# Mutations in a minibinder against a MarR-type protein

The target is an HTH marR-type domain-containing protein from Geobacteraceae.

Target sequence: MWKQGEPRLDNSLDFNLVKVVNKLRCQIGRELKHLDITSEQWGVLARLWEQDGLNQKELAEKLLKDQANTTRILDKLVKKGWVQRVDALNDRRAYLIYLTDEGKRIVQEAYPLVFTVKDKVAKGFTDLEIESLKAMLNRVLQNLG

Starting minibinder, 63 residues: SSSQSEGEVAFILFKVFNEYLPKSLEEVIEKAREYGVSPESVRSFARKNFDNPDAFLKFFSKR

Predicted starting complex, target first:
Amino acid sequence: MWKQGEPRLDNSLDFNLVKVVNKLRCQIGRELKHLDITSEQWGVLARLWEQDGLNQKELAEKLLKDQANTTRILDKLVKKGWVQRVDALNDRRAYLIYLTDEGKRIVQEAYPLVFTVKDKVAKGFTDLEIESLKAMLNRVLQNLG
Amino acid sequence: SSSQSEGEVAFILFKVFNEYLPKSLEEVIEKAREYGVSPESVRSFARKNFDNPDAFLKFFSKR
Repeated sequence: MWKQGEPRLDNSLDFNLVKVVNKLRCQIGRELKHLDITSEQWGVLARLWEQDGLNQKELAEKLLKDQANTTRILDKLVKKGWVQRVDALNDRRAYLIYLTDEGKRIVQEAYPLVFTVKDKVAKGFTDLEIESLKAMLNRVLQNLG
Repeated sequence: SSSQSEGEVAFILFKVFNEYLPKSLEEVIEKAREYGVSPESVRSFARKNFDNPDAFLKFFSKR
């Protein structure tokens, strides 16, 4: 028997995923505010810490963002002196993206604060529950291709 | 021993890698202990956040 009335969108899986992501971004942004790092900027910096020397398309793909959004964020990070674009030797129209020395320094200051947020995310879960949650999230990612 | 927060452990690990450039998990544990981080905290941090010791070492070895 179907209820007449407003749908319960706030109880759907996709709305709950959005709420978690927004909350997480908010928490990261709060922790990094005194370093003048936004949660979007952190996403880029963290990716470059793991693997720099990517071109902008590759970086956007790893961030799961479109290239225009990625370019906007990169321009701000370059202006801050944390990121630099370097000409690709074998492709004159491509830039490779690197952390600067100052970018590496700011990332090392930021990571301990981000790990504090990771503590909050996992609070009260067993290791088994975390592994199960990660597996279910990976299944969702697979469904979305 | 008591658990230490992942933020506290990460802070010390960046200090250890900047000062000593350790090449093994055992060396990291030894140096982190000098900063008051227990071996259990380092092992737990590494297992929870990285697939294997090499991934852990590579992550912190960036200069």

The site is helical, with a nonpolar patch of target Trp49, Tyr111, Pro112 and Phe115 among polar residues such as Gln108, Lys118 and Asp119. The binder meets it with helices 1, 3 and 4. All structures and binding outcomes here are computational predictions, not experimental measurements. Each candidate carries binder mutations made to the parent sequence, the best design so far.

## Phe59Tyr

Phe59, in helix 4, lies against target Trp49 and Tyr111 and makes a backbone hydrogen bond to Trp49. Predicted binding is sharply reduced, and the binder cannot be placed reliably. The added hydroxyl may lack room or a polar partner.

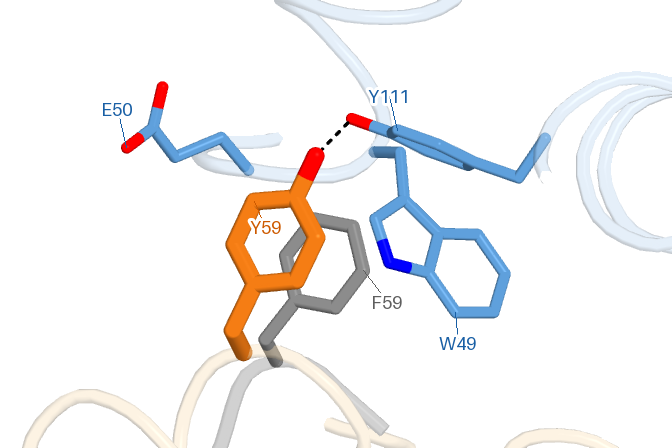
Phe59Tyr (old side chain gray, new orange) with target Trp49, Glu50 and Tyr111 (blue). The close-ups each come from a single predicted structure, whose polar contacts are dashed; the text goes by what most predictions agree on, which may be fewer bonds.

## Glu6Ser

Glu6, in helix 1, touches target Phe115 and Asp119, making a backbone hydrogen bond to the latter but bringing two negative charges together. The candidate comes out ahead in the prediction and becomes the parent sequence. Ser6 keeps the backbone bond and adds a side-chain hydrogen bond to target Asp119, so trading repulsion for a bond probably explains the gain. Elsewhere, binder Phe59 gains contact with target Phe115, while binder Asn49 loses its hydrogen bond to target Lys118.

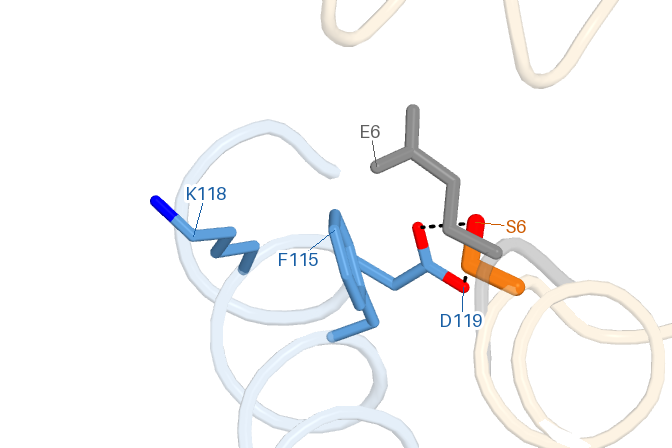
Glu6Ser with target Phe115, Lys118 and Asp119.

## Phe14Met, Phe59Thr, Lys62Asn

Phe14, in helix 1, contacts target Trp49, Gln108, Tyr111 and Pro112. Binder Phe59 meets the patch's aromatic rings, and loop residue Lys62 touches target Trp49 and Glu50. Computed binding goes down steeply, with no reliable placement. Losing both phenylalanine rings is a plausible cause, though no mutation is isolated.

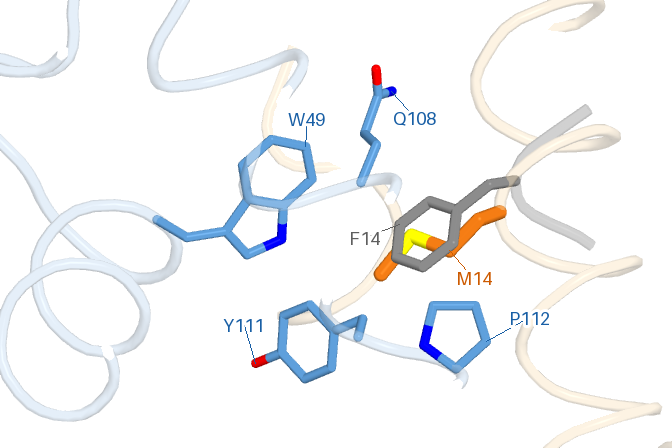
Phe14Met with target Trp49, Gln108, Tyr111 and Pro112.

## Ser3Leu, Glu8Lys, Phe11Lys

Ser3, in a loop, and Glu8, in helix 1, have no consistent target contact, while nearby Phe11 touches target Pro112. The modelled interaction gets stronger, and all three mutations are carried forward. Lys11 still touches target Pro112 and the other two remain unengaged, so their contacts do not explain the gain.

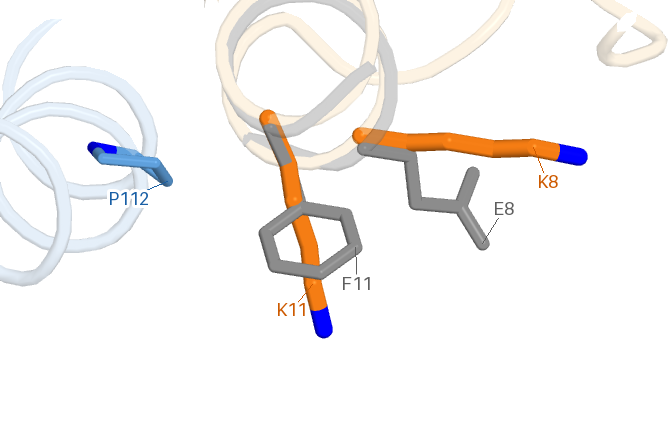
Phe11Lys and Glu8Lys with target Pro112.

## Lys11Tyr

Lys11 rests against target Pro112. Predicted binding is essentially unchanged, and the parent sequence keeps lysine. Tyrosine makes the same contact, suggesting that either a ring or lysine's aliphatic stem can serve.

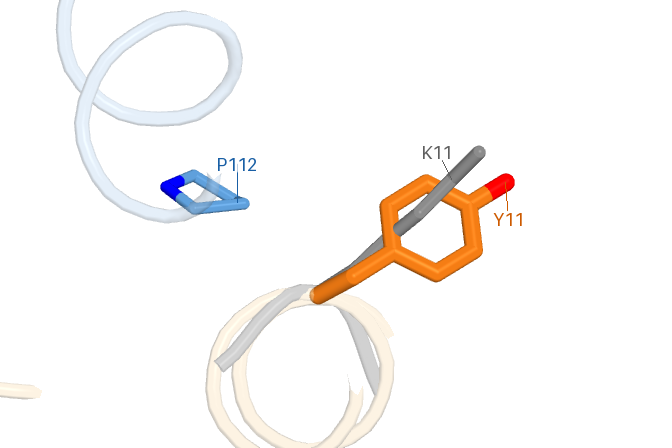
Lys11Tyr with target Pro112.

## Phe14Glu, Phe59Ile, Lys62Arg

Binder Phe14, Phe59 and Lys62 all contact target Trp49. This candidate falls far behind in the prediction, and its binding position is uncertain. A carboxylate facing the nonpolar patch is probably costly, although the other mutations may contribute.

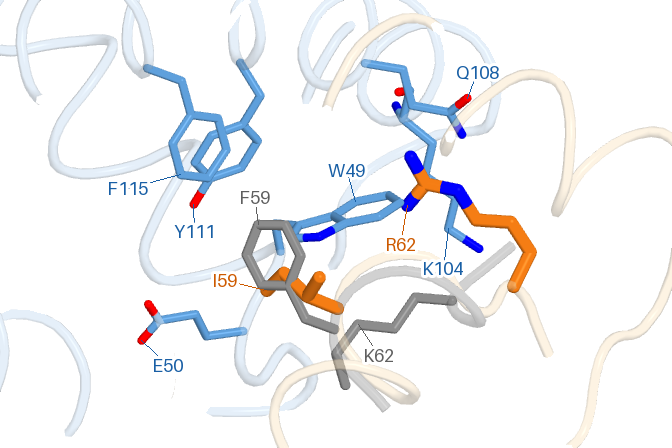
Phe59Ile and Lys62Arg, overlaid on the parent's pose, with target Trp49, Glu50, Lys104, Gln108, Tyr111 and Phe115.

## Phe14Trp, Asn49Ile, Lys62Asn

Phe14 sits on the nonpolar patch, binder Asn49 in helix 3 touches target Phe115, and Lys62 hydrogen-bonds to the backbone of target Glu50. The modelled interaction gets much weaker, and no dependable complex emerges. Tryptophan may be too bulky, but its effect cannot be separated from the others.

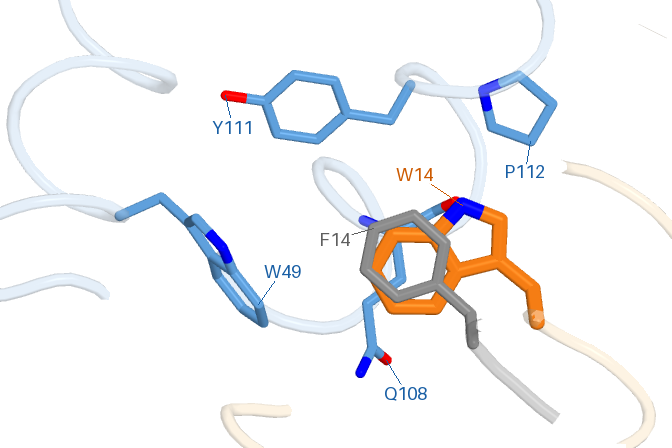
Phe14Trp with target Trp49, Gln108, Tyr111 and Pro112.

## Ser6Asp, Phe14Met, Arg63Tyr

Ser6 hydrogen-bonds to target Asp119, Phe14 covers part of the patch, and terminal Arg63 makes a backbone hydrogen bond to target Lys104. Predicted binding is greatly reduced, leaving the new contacts uncertain. Renewed charge repulsion at position 6 and the missing ring at 14 could both matter.

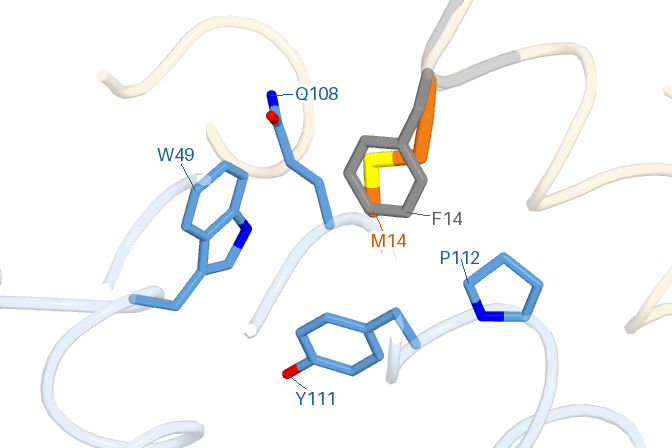
Phe14Met beside target Trp49, Gln108, Tyr111 and Pro112.

## Ala10Leu, Phe45Tyr, Phe59Tyr

Ala10 in helix 1, Phe45 in helix 3 and Phe59 converge on target Phe115, and Ala10 also touches target Pro112. Computed binding drops sharply, with no well-defined arrangement. Phe59Tyr has a large effect alone and may suffice to explain this.

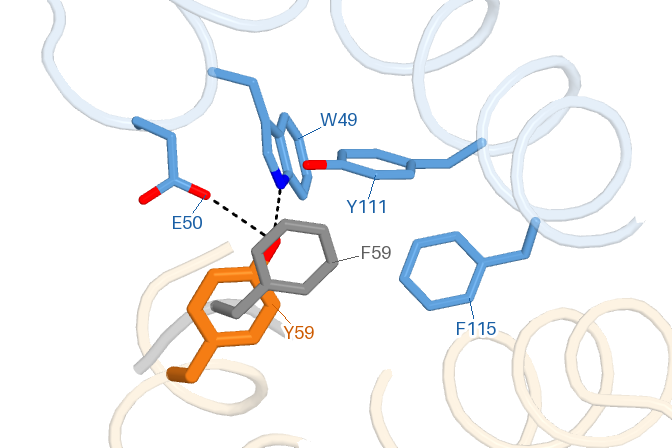
Phe59Tyr with target Trp49, Glu50, Tyr111 and Phe115.

## Phe45Lys, Arg47Asn, Lys48Gln

In helix 3, Phe45 touches target Phe115, Arg47 has no regular partner, and Lys48 forms a salt bridge with target Asp119. The candidate comes out far behind in the prediction. Lys45 still reaches target Phe115, but the salt bridge disappears. Also lost are the side-chain bond from Ser6 to target Asp119 and the contacts of binder Phe14 and Asn49 with target Pro112 and Phe115, respectively. Removing both a ring and a charge pair seems to loosen the wider interface.

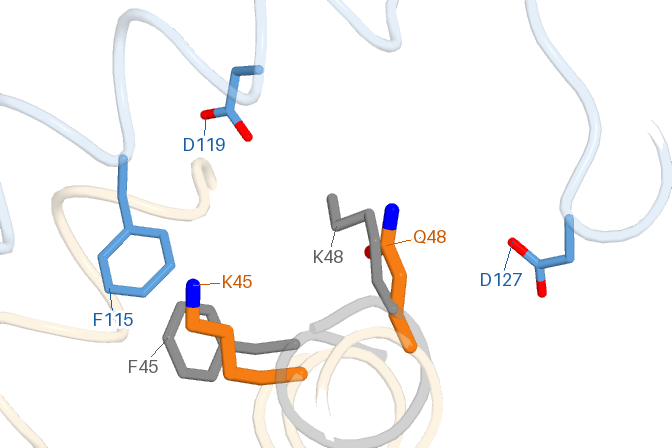
Phe45Lys and Lys48Gln with target Phe115, Asp119 and Asp127.

## Ser5Leu

Ser5, in the loop before helix 1, grazes target Asp119. Predicted binding is reduced. Leucine makes no closer contact, and binder Lys48 loses its salt bridge to target Asp119, which may account for the decline.

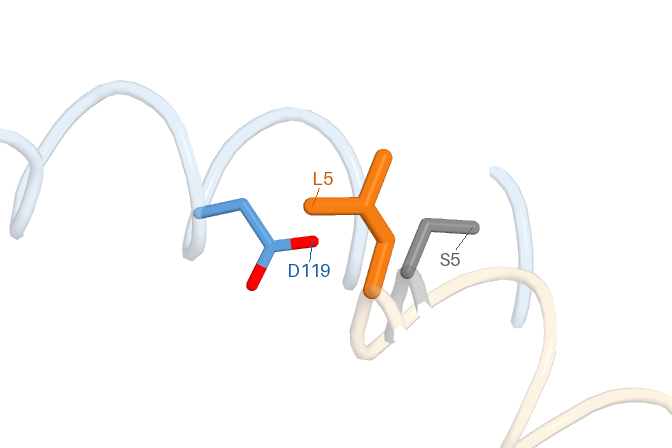
Ser5Leu with target Asp119.

## Ser6Glu, Lys11Tyr, Phe14Met

Ser6 bonds to target Asp119, while Lys11 and Phe14 share target Pro112. The modelled interaction weakens greatly. Glu6 replaces the side-chain hydrogen bond with a like-charge pairing, Tyr11 keeps its contact, and Met14 loses target Trp49 and Pro112. Binder Gly7 gains a backbone bond to target Asp119, and Lys48 switches from that residue to target Asp127. Given the earlier single mutations, positions 6 and 14 are likelier causes than 11.

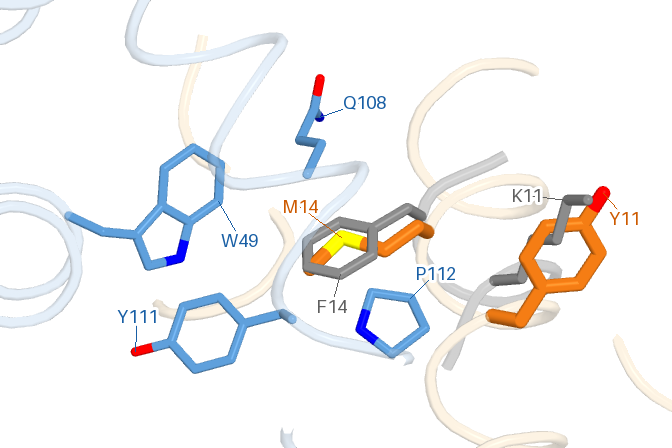
Phe14Met and Lys11Tyr with target Trp49, Gln108, Tyr111 and Pro112.

## Gly7Ala, Phe14Leu, Phe59Leu

Gly7, in helix 1, lightly brushes target Pro112, Phe115, Thr116 and Asp119, and both binder phenylalanines meet target Trp49 and Tyr111. Computed binding goes far down, and the binder has no trustworthy placement. Leucines may be poor substitutes for flat rings, and the added methyl at position 7 could crowd the interface.

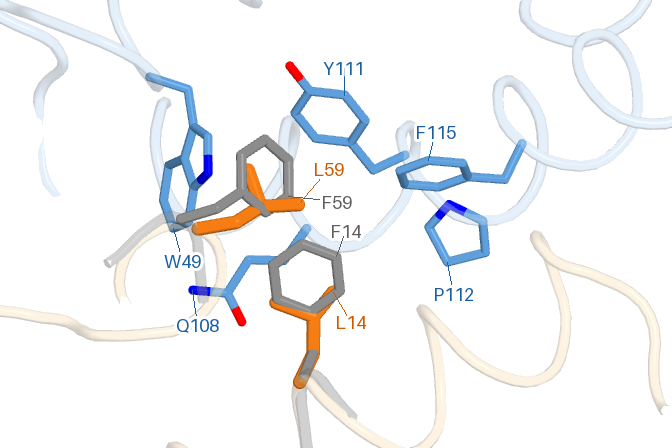
Phe59Leu and Phe14Leu, overlaid on the parent's pose, with target Trp49, Gln108, Tyr111, Pro112 and Phe115.

## Phe14Leu

Phe14 spans target Trp49, Gln108, Tyr111 and Pro112. With this mutation alone, predicted binding is greatly reduced. Leu14 retains target Gln108 and Pro112 but loses both aromatic partners, suggesting that hydrophobicity is insufficient without the ring's shape and reach.

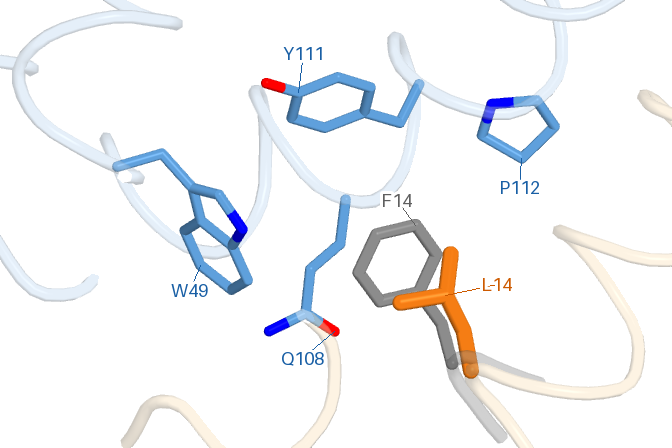
Phe14Leu with target Trp49, Gln108, Tyr111 and Pro112.

## Tyr20Ser, Val28Ala, Ser44Glu

Tyr20, Val28 and Ser44, in helices 1, 2 and 3 respectively, make no persistent target contact. Computed binding goes up, and the candidate becomes the parent sequence. Glu44 sits near the like-charged target Asp127, yet binder Arg47 gains a salt bridge to that residue, while Lys62 loses its packing against target Glu50. The new bridge may outweigh these costs, but no single mutation can be credited.

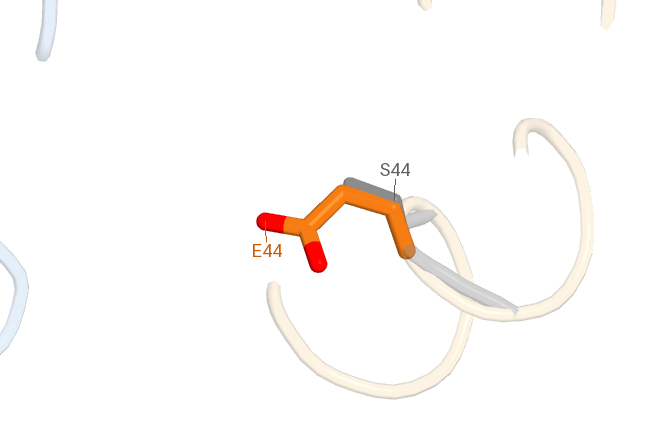
Ser44Glu, with no target residue near enough to be drawn.

## Ser5Asn, Phe14Tyr, Phe50Leu

Ser5 skims target Asp119, Phe14 occupies the patch, and loop residue Phe50 has no stable target contact. The modelled interaction gets much weaker. Asn5 brushes target Thr116 and Asp119, Tyr14 keeps all of phenylalanine's partners, and Leu50 remains unengaged. These contacts do not explain the loss, though a buried hydroxyl or altered packing within the binder might.

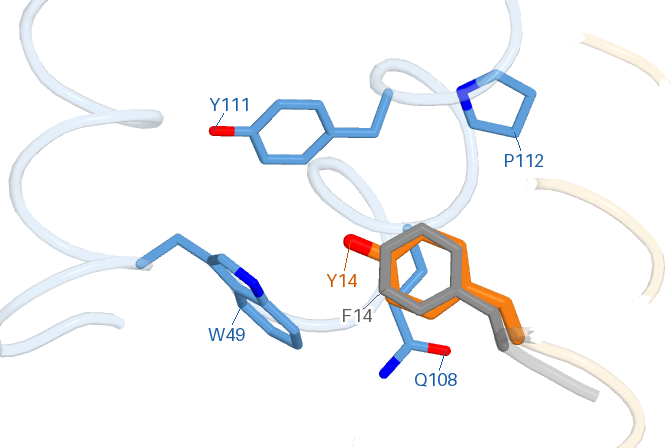
Phe14Tyr with target Trp49, Gln108, Tyr111 and Pro112.

## Phe45Tyr

Phe45 lies against target Phe115. The candidate comes out behind in the prediction. Tyr45 keeps the contact, so the cause is unclear, but its hydroxyl may be costly to strip of water.

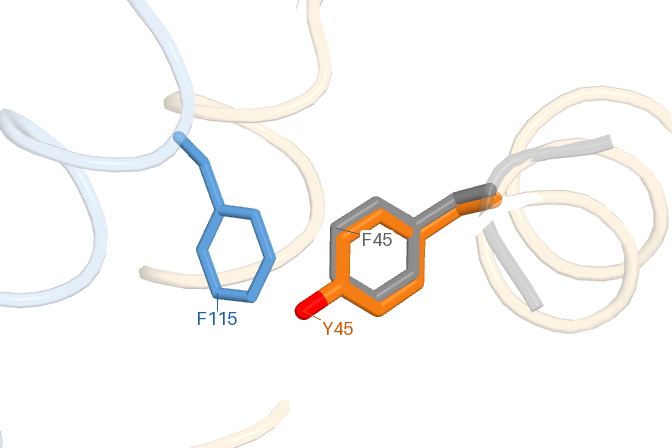
Phe45Tyr with target Phe115.

## Final design and the target's preferences

The best design carries Ser3Leu, Glu6Ser, Glu8Lys, Phe11Lys, Tyr20Ser, Val28Ala and Ser44Glu. Its predicted binding is greatly improved over the start, and its interface is modelled with confidence.

Final sequence: SSLQSSGKVAKILFKVFNESLPKSLEEAIEKAREYGVSPESVREFARKNFDNPDAFLKFFSKR

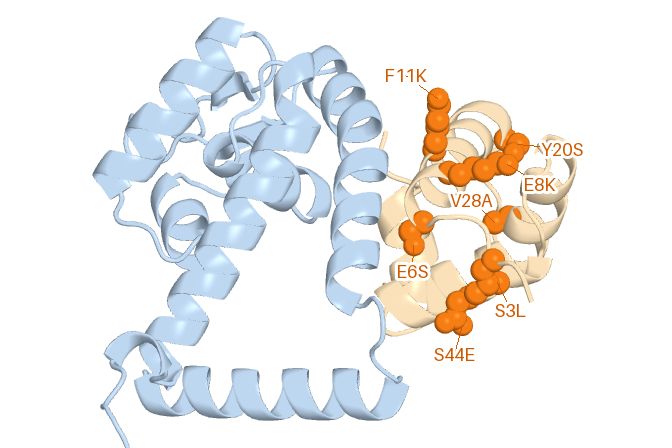
The final complex, with the target pale blue, the binder pale orange and side chains that differ from the start as orange spheres.

The predictions favor phenylalanine at binder positions 14 and 59, against target Trp49 and Tyr111, and at 45, against target Phe115. Phe14Leu and Phe59Tyr are each very costly alone, and Phe45Tyr less so. Every other replacement at these positions also falls far behind, though always alongside other mutations.

Around this core, the predictions favor a small, neutral hydrogen-bond donor at position 6 and positive side chains at 48 and 47, facing target Asp119 and Asp127. Position 11 accepts lysine or tyrosine, while the case for keeping Gly7, Ala10 and Lys62 rests only on combined mutations. The modelled results argue against shrinking the core rings or making them more polar, placing an acid beside target Asp119, and disturbing that residue's salt bridge.